Researcher: The target is a bacterial Holliday junction resolvase, an enzyme that cuts four-way DNA junctions, and the binder is an antibody Fv.

The target sequence: MVNGKQKGSAGERELAGKLREHGFTARRSQQFCGAAGDSDVLCTELAEYHIECKRVEKLNVDNAMDQSLRDCKDKTPIVCHRRNHKPWLVTMYLEDWLKLVKNER

The starting heavy-chain and light-chain sequences: VH: EVQLVESGGGLVQPGGSLRLSCAASGFTVYSYAIHWVRQAPGKGLEWVAAISPLFGLIYYADSVKGRFTISADTSKNTAYLQMNSLRAEDTAVYYCSRIVEGEDGDVWGQGTLVTVSS VL: DIQMTQSPSSLSASVGDRVTITCRASQDVYDAVAWYQQKPGKAPKLLIYSADTLESGVPSRFSGSRSGTDFTLTISSLQPEDFATYYCQQLVDYPYTFGQGTKVEIK

A model of the two together, with the target as the first chain:
Amino acid sequence: MVNGKQKGSAGERELAGKLREHGFTARRSQQFCGAAGDSDVLCTELAEYHIECKRVEKLNVDNAMDQSLRDCKDKTPIVCHRRNHKPWLVTMYLEDWLKLVKNER
Amino acid sequence: EVQLVESGGGLVQPGGSLRLSCAASGFTVYSYAIHWVRQAPGKGLEWVAAISPLFGLIYYADSVKGRFTISADTSKNTAYLQMNSLRAEDTAVYYCSRIVEGEDGDVWGQGTLVTVSS
Amino acid sequence: DIQMTQSPSSLSASVGDRVTITCRASQDVYDAVAWYQQKPGKAPKLLIYSADTLESGVPSRFSGSRSGTDFTLTISSLQPEDFATYYCQQLVDYPYTFGQGTKVEIK
């Protein structure tokens, strides 16, 4: 039986490891003593993004994106999320995704 | 089935060059970091270099920087390690690896031996 | 570069013994440490990732733990197939350095 706090940190370690698999420099954020507003996962190569990590079977994507937007300051808000036995997904606002598509040209 | 197969090892004189290949199957080299790790006879593992082709990331250990070049050819699904100005201390079995942190397990080749000797 | 100092460099043990191998990082590596087993003539095999998480198919007699920058691999009851060399590796920053290894031999 795993408490909710321990389950959340396991998801962040899982995401950090996935990013490292692709060659990124990533780790879970050290949120000590109530520090707020930092990404759940820190990734040097993705420093312009605010990453919220959700490891849940049922995600309210709007609430998760609202949380990411509240906390992102001047960074681009995204949510990285995964259900058991499914691949990781990233949710972002359409306009942010369109900026990426345009820059690939 | 995910596999990595090294090739290109052999005997070479000091100051010589050799190119190692790491052929991948079951996944695309383009999307992942591929690492070279070497092991001198009777010695421990030494990380050598990594490439992440999609993101343009390349890293080297100080011991090989300037002498070794890591690259990838995505059309052949193969990573390479070009080794120049070889020294006796470069003698080792060279492994390529896709380091995995998770349920899928790590992937290593069986290694290719490079011997640098007069 | 982050140095991983592994101890002991070798040990002799009997089947059934509890074996403990330690690895100390020269700076904070958080929980980004892996442990590998290597048998002669073979590639390394992942045992533990994220400091304490057992890889699929690895026997439960293997465990990992972390205290600050000190990491421990424990084999609770050594089996004949466990005679091998063990390595830690940090995965927090390049170069992804290994410890120098611990050879576990039969007494």

Where is the site?

Modeller: It follows a target helix from Arg13 to His22, crosses a loop at Gly23, Phe24 and Thr25, and continues along a strand bearing Arg27 and Arg28, with Gln30 and Glu45 nearby. Numbering is sequential along each chain, not by an antibody scheme. All structures and outcomes here are computed predictions, not measurements.

Researcher: With the starting design as the incumbent, how would a candidate carrying heavy-chain A33Y fare?

Modeller: Far worse, by prediction. Ala33, in CDR-H1, makes a backbone-to-backbone hydrogen bond with target Glu21. With tyrosine there is no reliable pose, probably because the ring cannot fit where the two backbones meet.

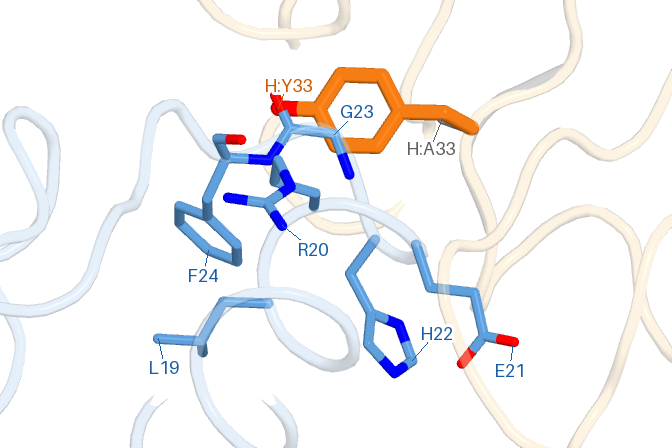
Heavy-chain A33Y is laid onto the earlier pose near target Arg20, Glu21 and His22, with the old side chain gray, the new one orange and target residues blue. Only one of the repeated predictions is pictured each time, with dashes for its possible hydrogen bonds; the text counts only contacts that most of the models share.

Researcher: Is light-chain V92F an improvement or a regression?

Modeller: A large predicted regression. Val92, in CDR-L3, only grazes target Thr25, yet phenylalanine leaves the placement uncertain. That faint contact doesn't explain the loss, though crowding might.

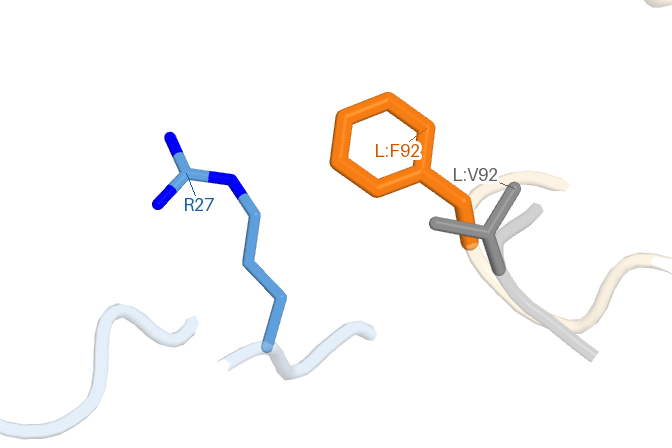
Light-chain V92F is shown with target Arg27.

Researcher: Is binding preserved with heavy-chain L57F?

Modeller: Preserved and improved, in the model. Leu57, in CDR-H2, rests against target Gly23, while phenylalanine also reaches Phe24 and Glu45. A flat ring plausibly covers more of the surface that glycine leaves open. Light-chain Asp31 also gains a salt bridge to target Arg28, and light-chain Ser50 meets Arg13. This candidate becomes the incumbent.

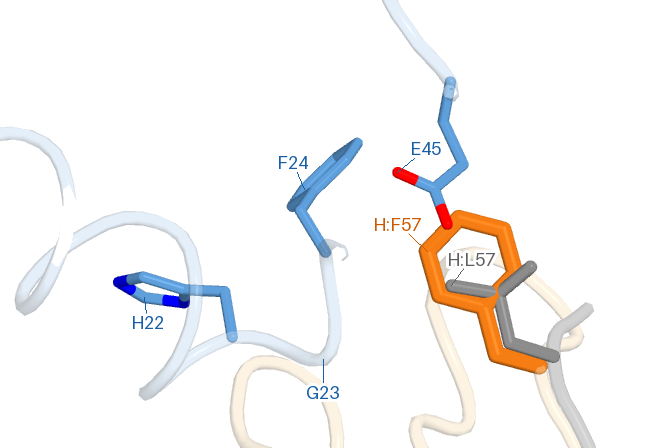
Heavy-chain L57F is shown with target Gly23, Phe24 and Glu45.

Researcher: Would heavy-chain A33P outcompete the incumbent?

Modeller: No, it is predicted to lose. Proline touches target Glu21 and His22, but the backbone hydrogen bond disappears, perhaps because proline has no amide hydrogen. The pose shifts and, despite some new contacts, three links break: heavy-chain Ser52 to target His22, heavy-chain Phe57 to Glu45, and light-chain Asp31 to Arg28.

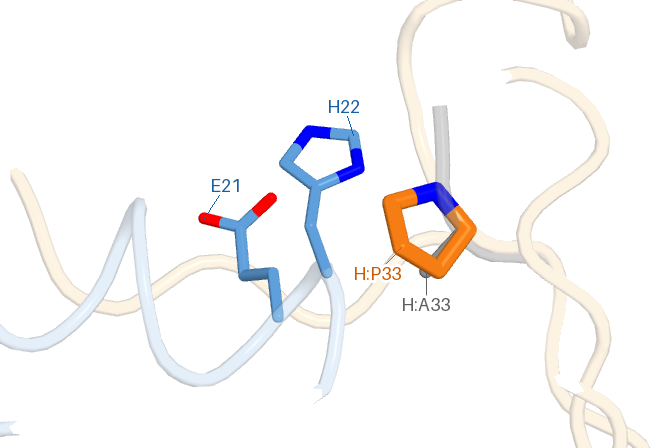
Heavy-chain A33P is shown with target Glu21 and His22, the old binder laid onto the new pose.

Researcher: How would heavy-chain P53S/F57L with light-chain D93E fare?

Modeller: Likely worse than the incumbent. Heavy-chain position 53 has no lasting contact either way, and light-chain 93 still just brushes target Thr25. Leu57 keeps target Gly23 and Phe24 but loses Glu45. That reversal fits the earlier gain from phenylalanine, though the other substitutions may contribute.

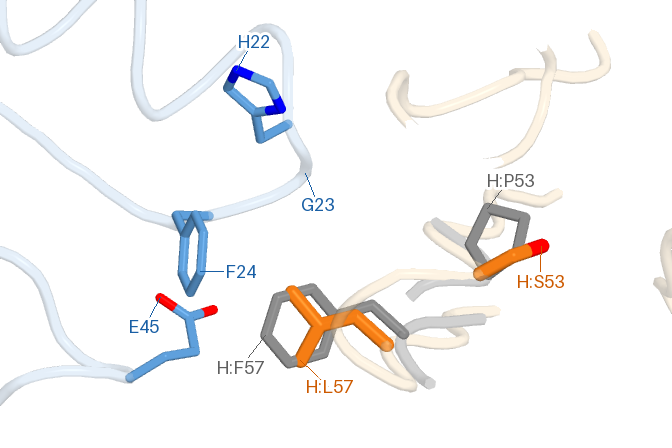
Heavy-chain P53S/F57L is shown with target Gly23, Phe24 and Glu45.

Researcher: Does heavy-chain S52H mark an advance or a setback?

Modeller: A large setback, as computed. Ser52, in CDR-H2, hydrogen-bonds to the backbone of target His22, and the histidine variant finds no dependable pose. A small hydroxyl presumably fits where a ring cannot.

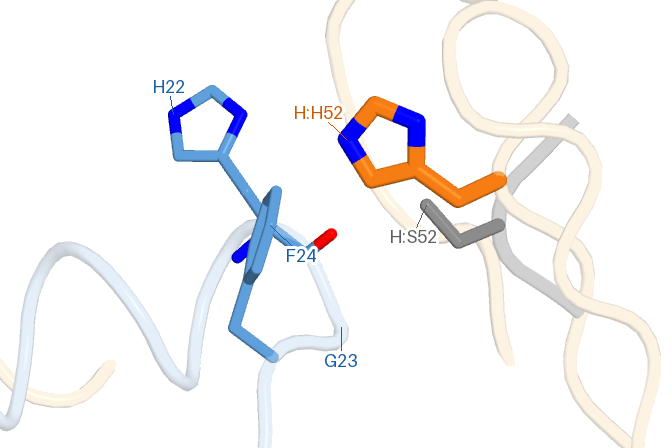
Heavy-chain S52H is shown with target His22, Gly23 and Phe24.

Researcher: Does binding survive heavy-chain S31L?

Modeller: Yes, predicted binding is essentially preserved. This CDR-H1 residue hydrogen-bonds to target His22 through its own backbone, which leucine does equally well. The side chain seems to matter little, and the incumbent stays.

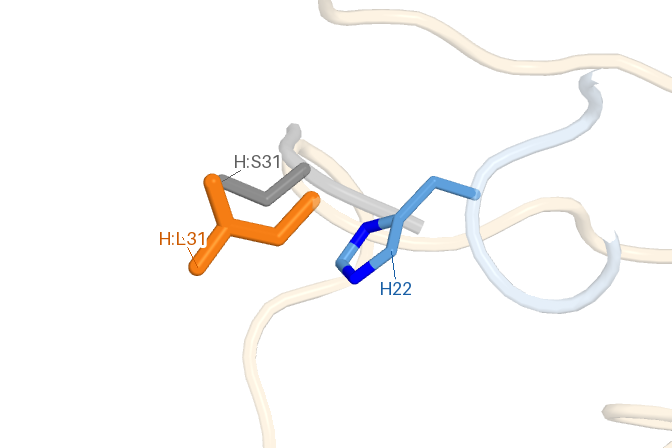
Heavy-chain S31L is shown with target His22.

Researcher: Would heavy-chain F57Y with light-chain S50A/T53D beat the incumbent?

Modeller: No, it is expected to lose badly. In the incumbent, Phe57 covers target Gly23, Phe24 and Glu45, while in CDR-L2 Ser50 lies against target Arg13 and Thr53 skims it. The candidate has no trustworthy pose, and this result alone cannot assign the blame.

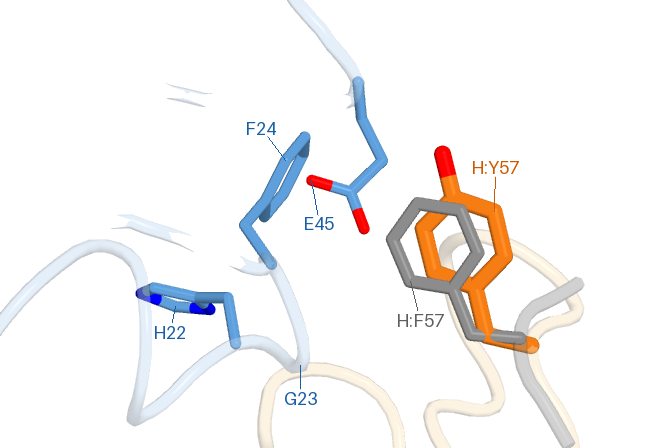
Heavy-chain F57Y is shown with target Gly23, Phe24 and Glu45.

Researcher: Were the binder to carry heavy-chain A33K, how would it compare?

Modeller: Likely far worse. Lysine might seem a partner for target Glu21, but alanine's link to that residue is through the backbone, and with lysine no clear pose emerges. As with tyrosine, lack of room is the probable cause.

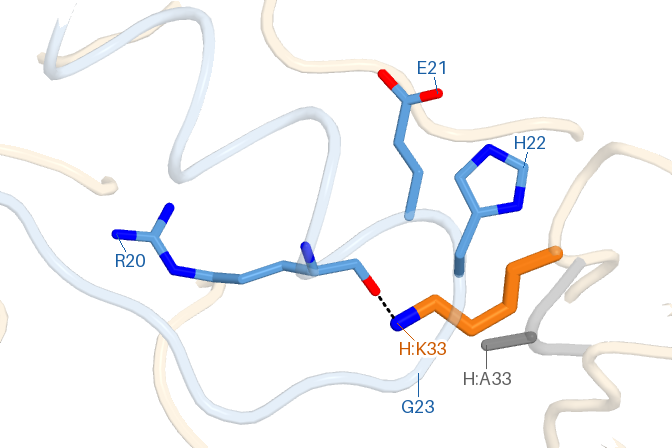
Heavy-chain A33K is shown with target Arg20, Glu21 and His22.

Researcher: Is heavy-chain A33L with light-chain Y30K/S50E a gain or a loss?

Modeller: A large modelled loss. The substitutions alter Ala33 at target Glu21, Tyr30 against Arg27 and Gln30, and Ser50 against Arg13, and the complex cannot be placed with confidence. Leucine may crowd the backbone contact and lysine may repel the arginines, but the effects cannot be separated.

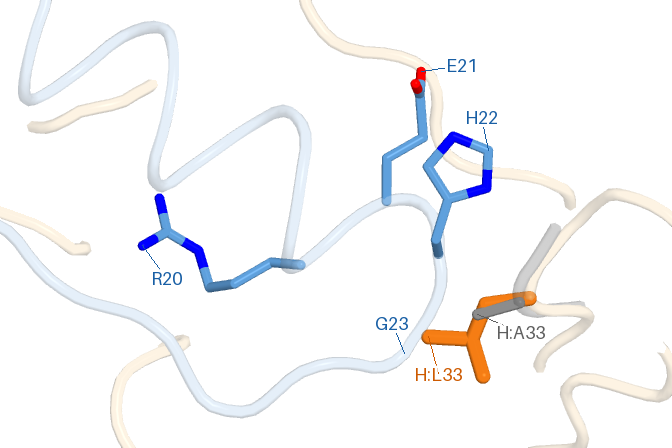
Heavy-chain A33L is shown with target Arg20, Glu21 and His22.

Researcher: Is binding preserved with heavy-chain F57Y alone?

Modeller: No, predicted binding is greatly reduced. Phenylalanine's fit against target Gly23, Phe24 and Glu45 gives way to an uncertain pose. Tyrosine adds only a hydroxyl, which may clash or be buried without a partner. This substitution could by itself account for the earlier loss alongside light-chain S50A/T53D.

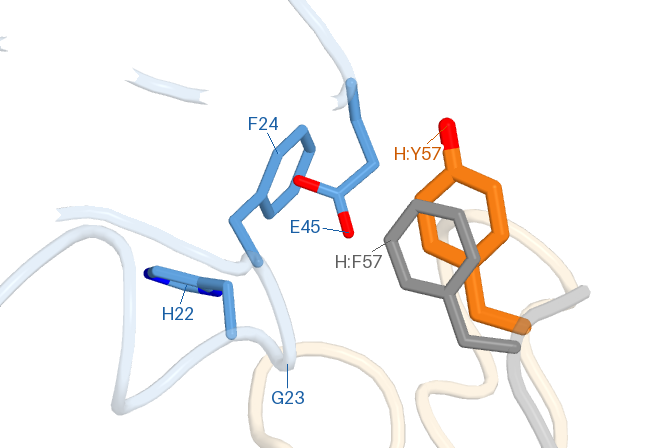
Heavy-chain F57Y on its own is shown with target Gly23, Phe24 and Glu45.

Researcher: Would light-chain Y30D outcompete the incumbent?

Modeller: Yes, the prediction is that it would. Tyr30, in CDR-L1, leans on target Arg27 and Gln30. Aspartate instead sits against Arg28, forming a salt bridge and a hydrogen bond to its backbone. Light-chain Asp28 also gains a salt bridge to target Arg27 and a hydrogen bond to Gln30. A short acid appears to suit this basic strand and may give its neighbour room. This is the new incumbent.

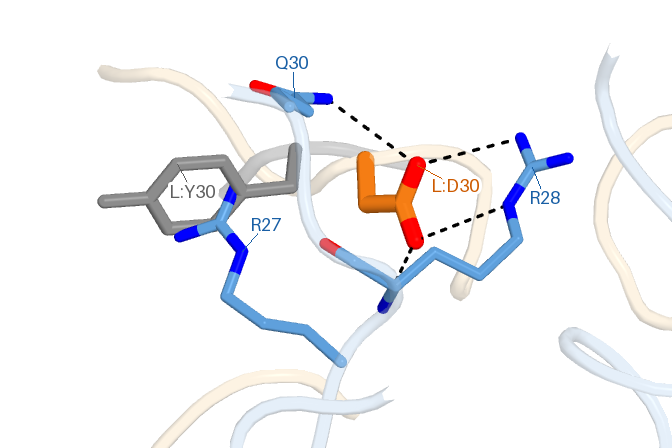
Light-chain Y30D is shown with target Arg27, Arg28 and Gln30.

Researcher: How would light-chain D93S fare against it?

Modeller: Likely on par. Asp93, in CDR-L3, hardly reaches target Thr25, and serine makes no consistent contact, so little seems at stake. The substitution is not kept.

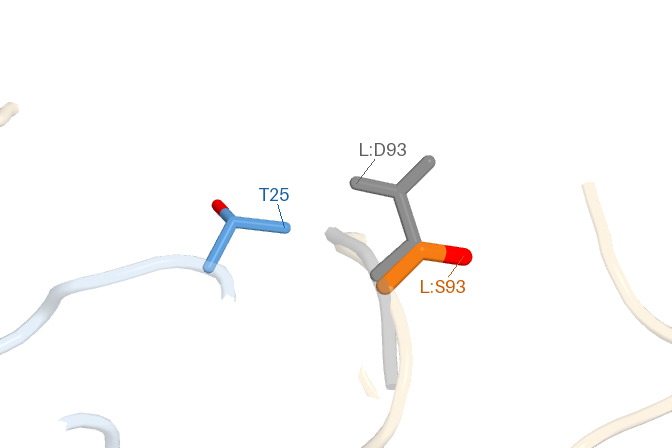
Light-chain D93S is shown with target Thr25.

Researcher: Is heavy-chain S52F/F57Y with light-chain D31N an improvement or a regression?

Modeller: A large regression in the model. Ser52's hydrogen bond to target His22, Phe57's packing and Asp31's salt bridges to target Arg13 and Arg28 are all at issue, and no convincing pose remains. F57Y is already damaging alone, so the cost of a ring at 52 or a lost charge at 31 is unknown here.

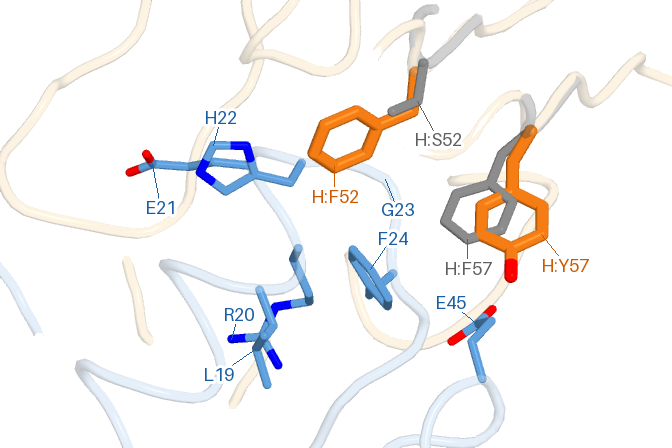
Heavy-chain S52F/F57Y is laid onto the earlier pose near target His22, Gly23, Phe24 and Glu45.

Researcher: Does binding hold up with heavy-chain F55K?

Modeller: No, it is predicted to fall sharply. Phe55, in CDR-H2, nestles against target His22 and Phe24, whereas lysine keeps only Phe24. Heavy-chain Tyr32 picks up His22, but heavy-chain Tyr59 loses a hydrogen bond to the backbone of target Gly23. A flexible, charged side chain is probably a poor match for those two rings.

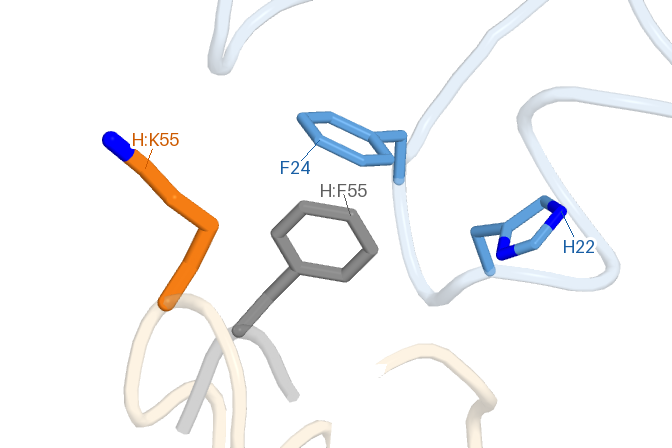
Heavy-chain F55K is shown with target His22 and Phe24.

Researcher: Would heavy-chain I34M with light-chain S50Y/E55D outcompete the incumbent?

Modeller: Yes, it is expected to. Heavy-chain 34 and light-chain 55 have no persistent target contact before or after. Ser50 only skims target Arg13 in the incumbent, while tyrosine packs against it, and aromatic rings often pair well with arginine. That is the likeliest explanation, but no candidate isolates it. All three substitutions pass into the new incumbent.

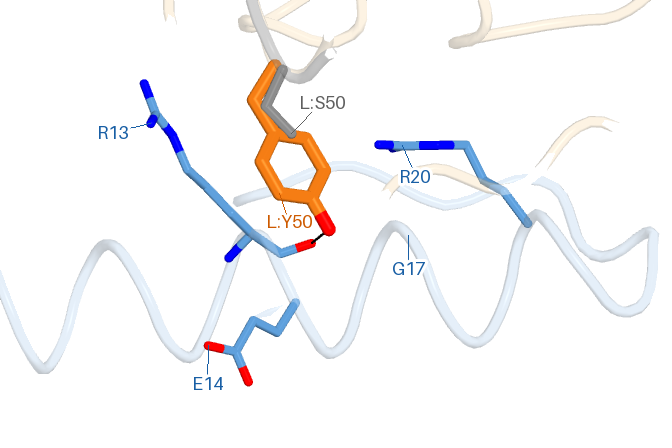
Light-chain S50Y is shown with target Arg13, Glu14, Gly17 and Arg20.

Researcher: Were the binder to carry heavy-chain T28S, how would it fare?

Modeller: Likely on par with the incumbent, which stays. Neither threonine nor serine at this CDR-H1 position steadily engages the target, so the missing methyl group seems unimportant.

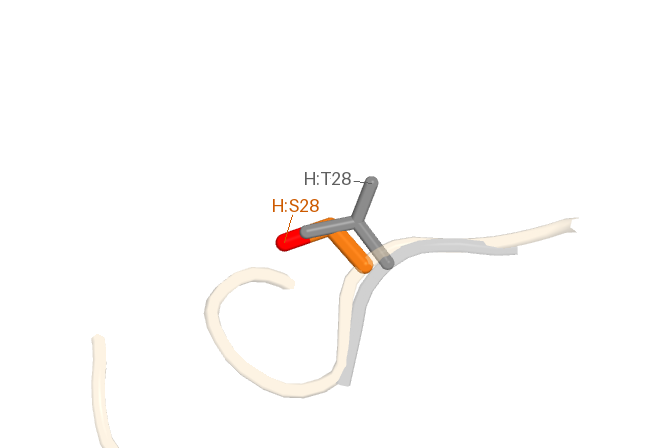
Heavy-chain T28S is shown with no target residue close enough to draw.

Researcher: On this incumbent, is light-chain D93S an improvement or a regression?

Modeller: Neither; it is again predicted to perform on par. The faint contact with target Thr25 disappears at no evident cost, and Asp93 stays.

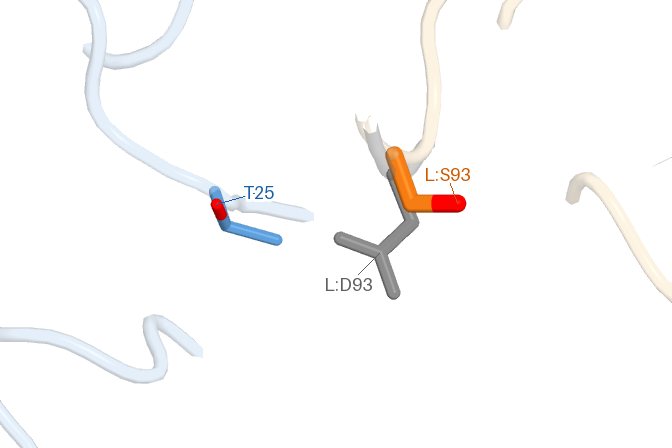
Light-chain D93S is shown again with target Thr25.

Researcher: Which design is best overall?

Modeller: The one carrying heavy-chain I34M/L57F and light-chain Y30D/S50Y/E55D. It has a confidently modelled interface and is predicted to bind far better than the starting design.

Its sequences are: VH: EVQLVESGGGLVQPGGSLRLSCAASGFTVYSYAMHWVRQAPGKGLEWVAAISPLFGFIYYADSVKGRFTISADTSKNTAYLQMNSLRAEDTAVYYCSRIVEGEDGDVWGQGTLVTVSS VL: DIQMTQSPSSLSASVGDRVTITCRASQDVDDAVAWYQQKPGKAPKLLIYYADTLDSGVPSRFSGSRSGTDFTLTISSLQPEDFATYYCQQLVDYPYTFGQGTKVEIK

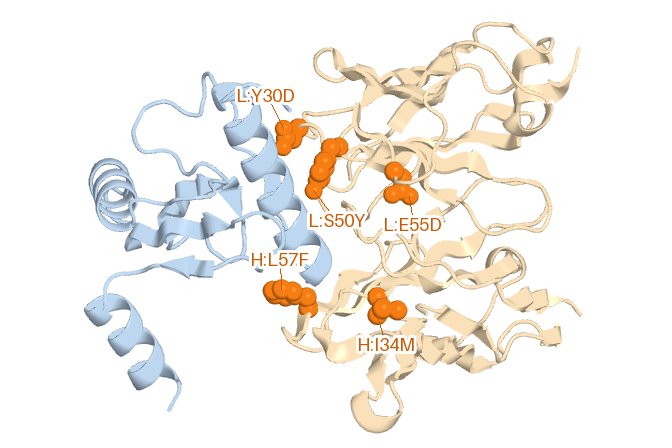
The whole final complex is shown with the target pale blue, the binder pale orange and the side chains that differ from the start as orange spheres.

Researcher: What does this target want from a binder?

Modeller: At the end of the target helix, the predictions favor a close fit with small residues: heavy-chain Ala33, bonded backbone to backbone with Glu21, and heavy-chain Ser52, bonded to the His22 backbone. Around these, heavy-chain Phe55 and Phe57 cover target His22, Gly23, Phe24 and Glu45 with nonpolar rings. Heavy-chain Tyr32 and Val100 rest on target Glu21, and heavy-chain Glu101 pairs with Arg20, though no candidate varies them.

Facing the target's arginines, the predictions favor acids. Light-chain Asp28 pairs with Arg27, Asp30 with Arg28, Asp31 with Arg13 and Arg28, and Asp52 with Arg13, where light-chain Tyr50 probably helps too. Light-chain Arg66, in the framework, remains near target Arg28, a possible source of repulsion.

Heavy-chain 28 and 31 and light-chain 93 tolerate the changes tried. The predictions argue against bulk or proline at heavy-chain 33, a ring at heavy-chain 52 or light-chain 92, lysine at heavy-chain 55, and tyrosine's extra hydroxyl at heavy-chain 57.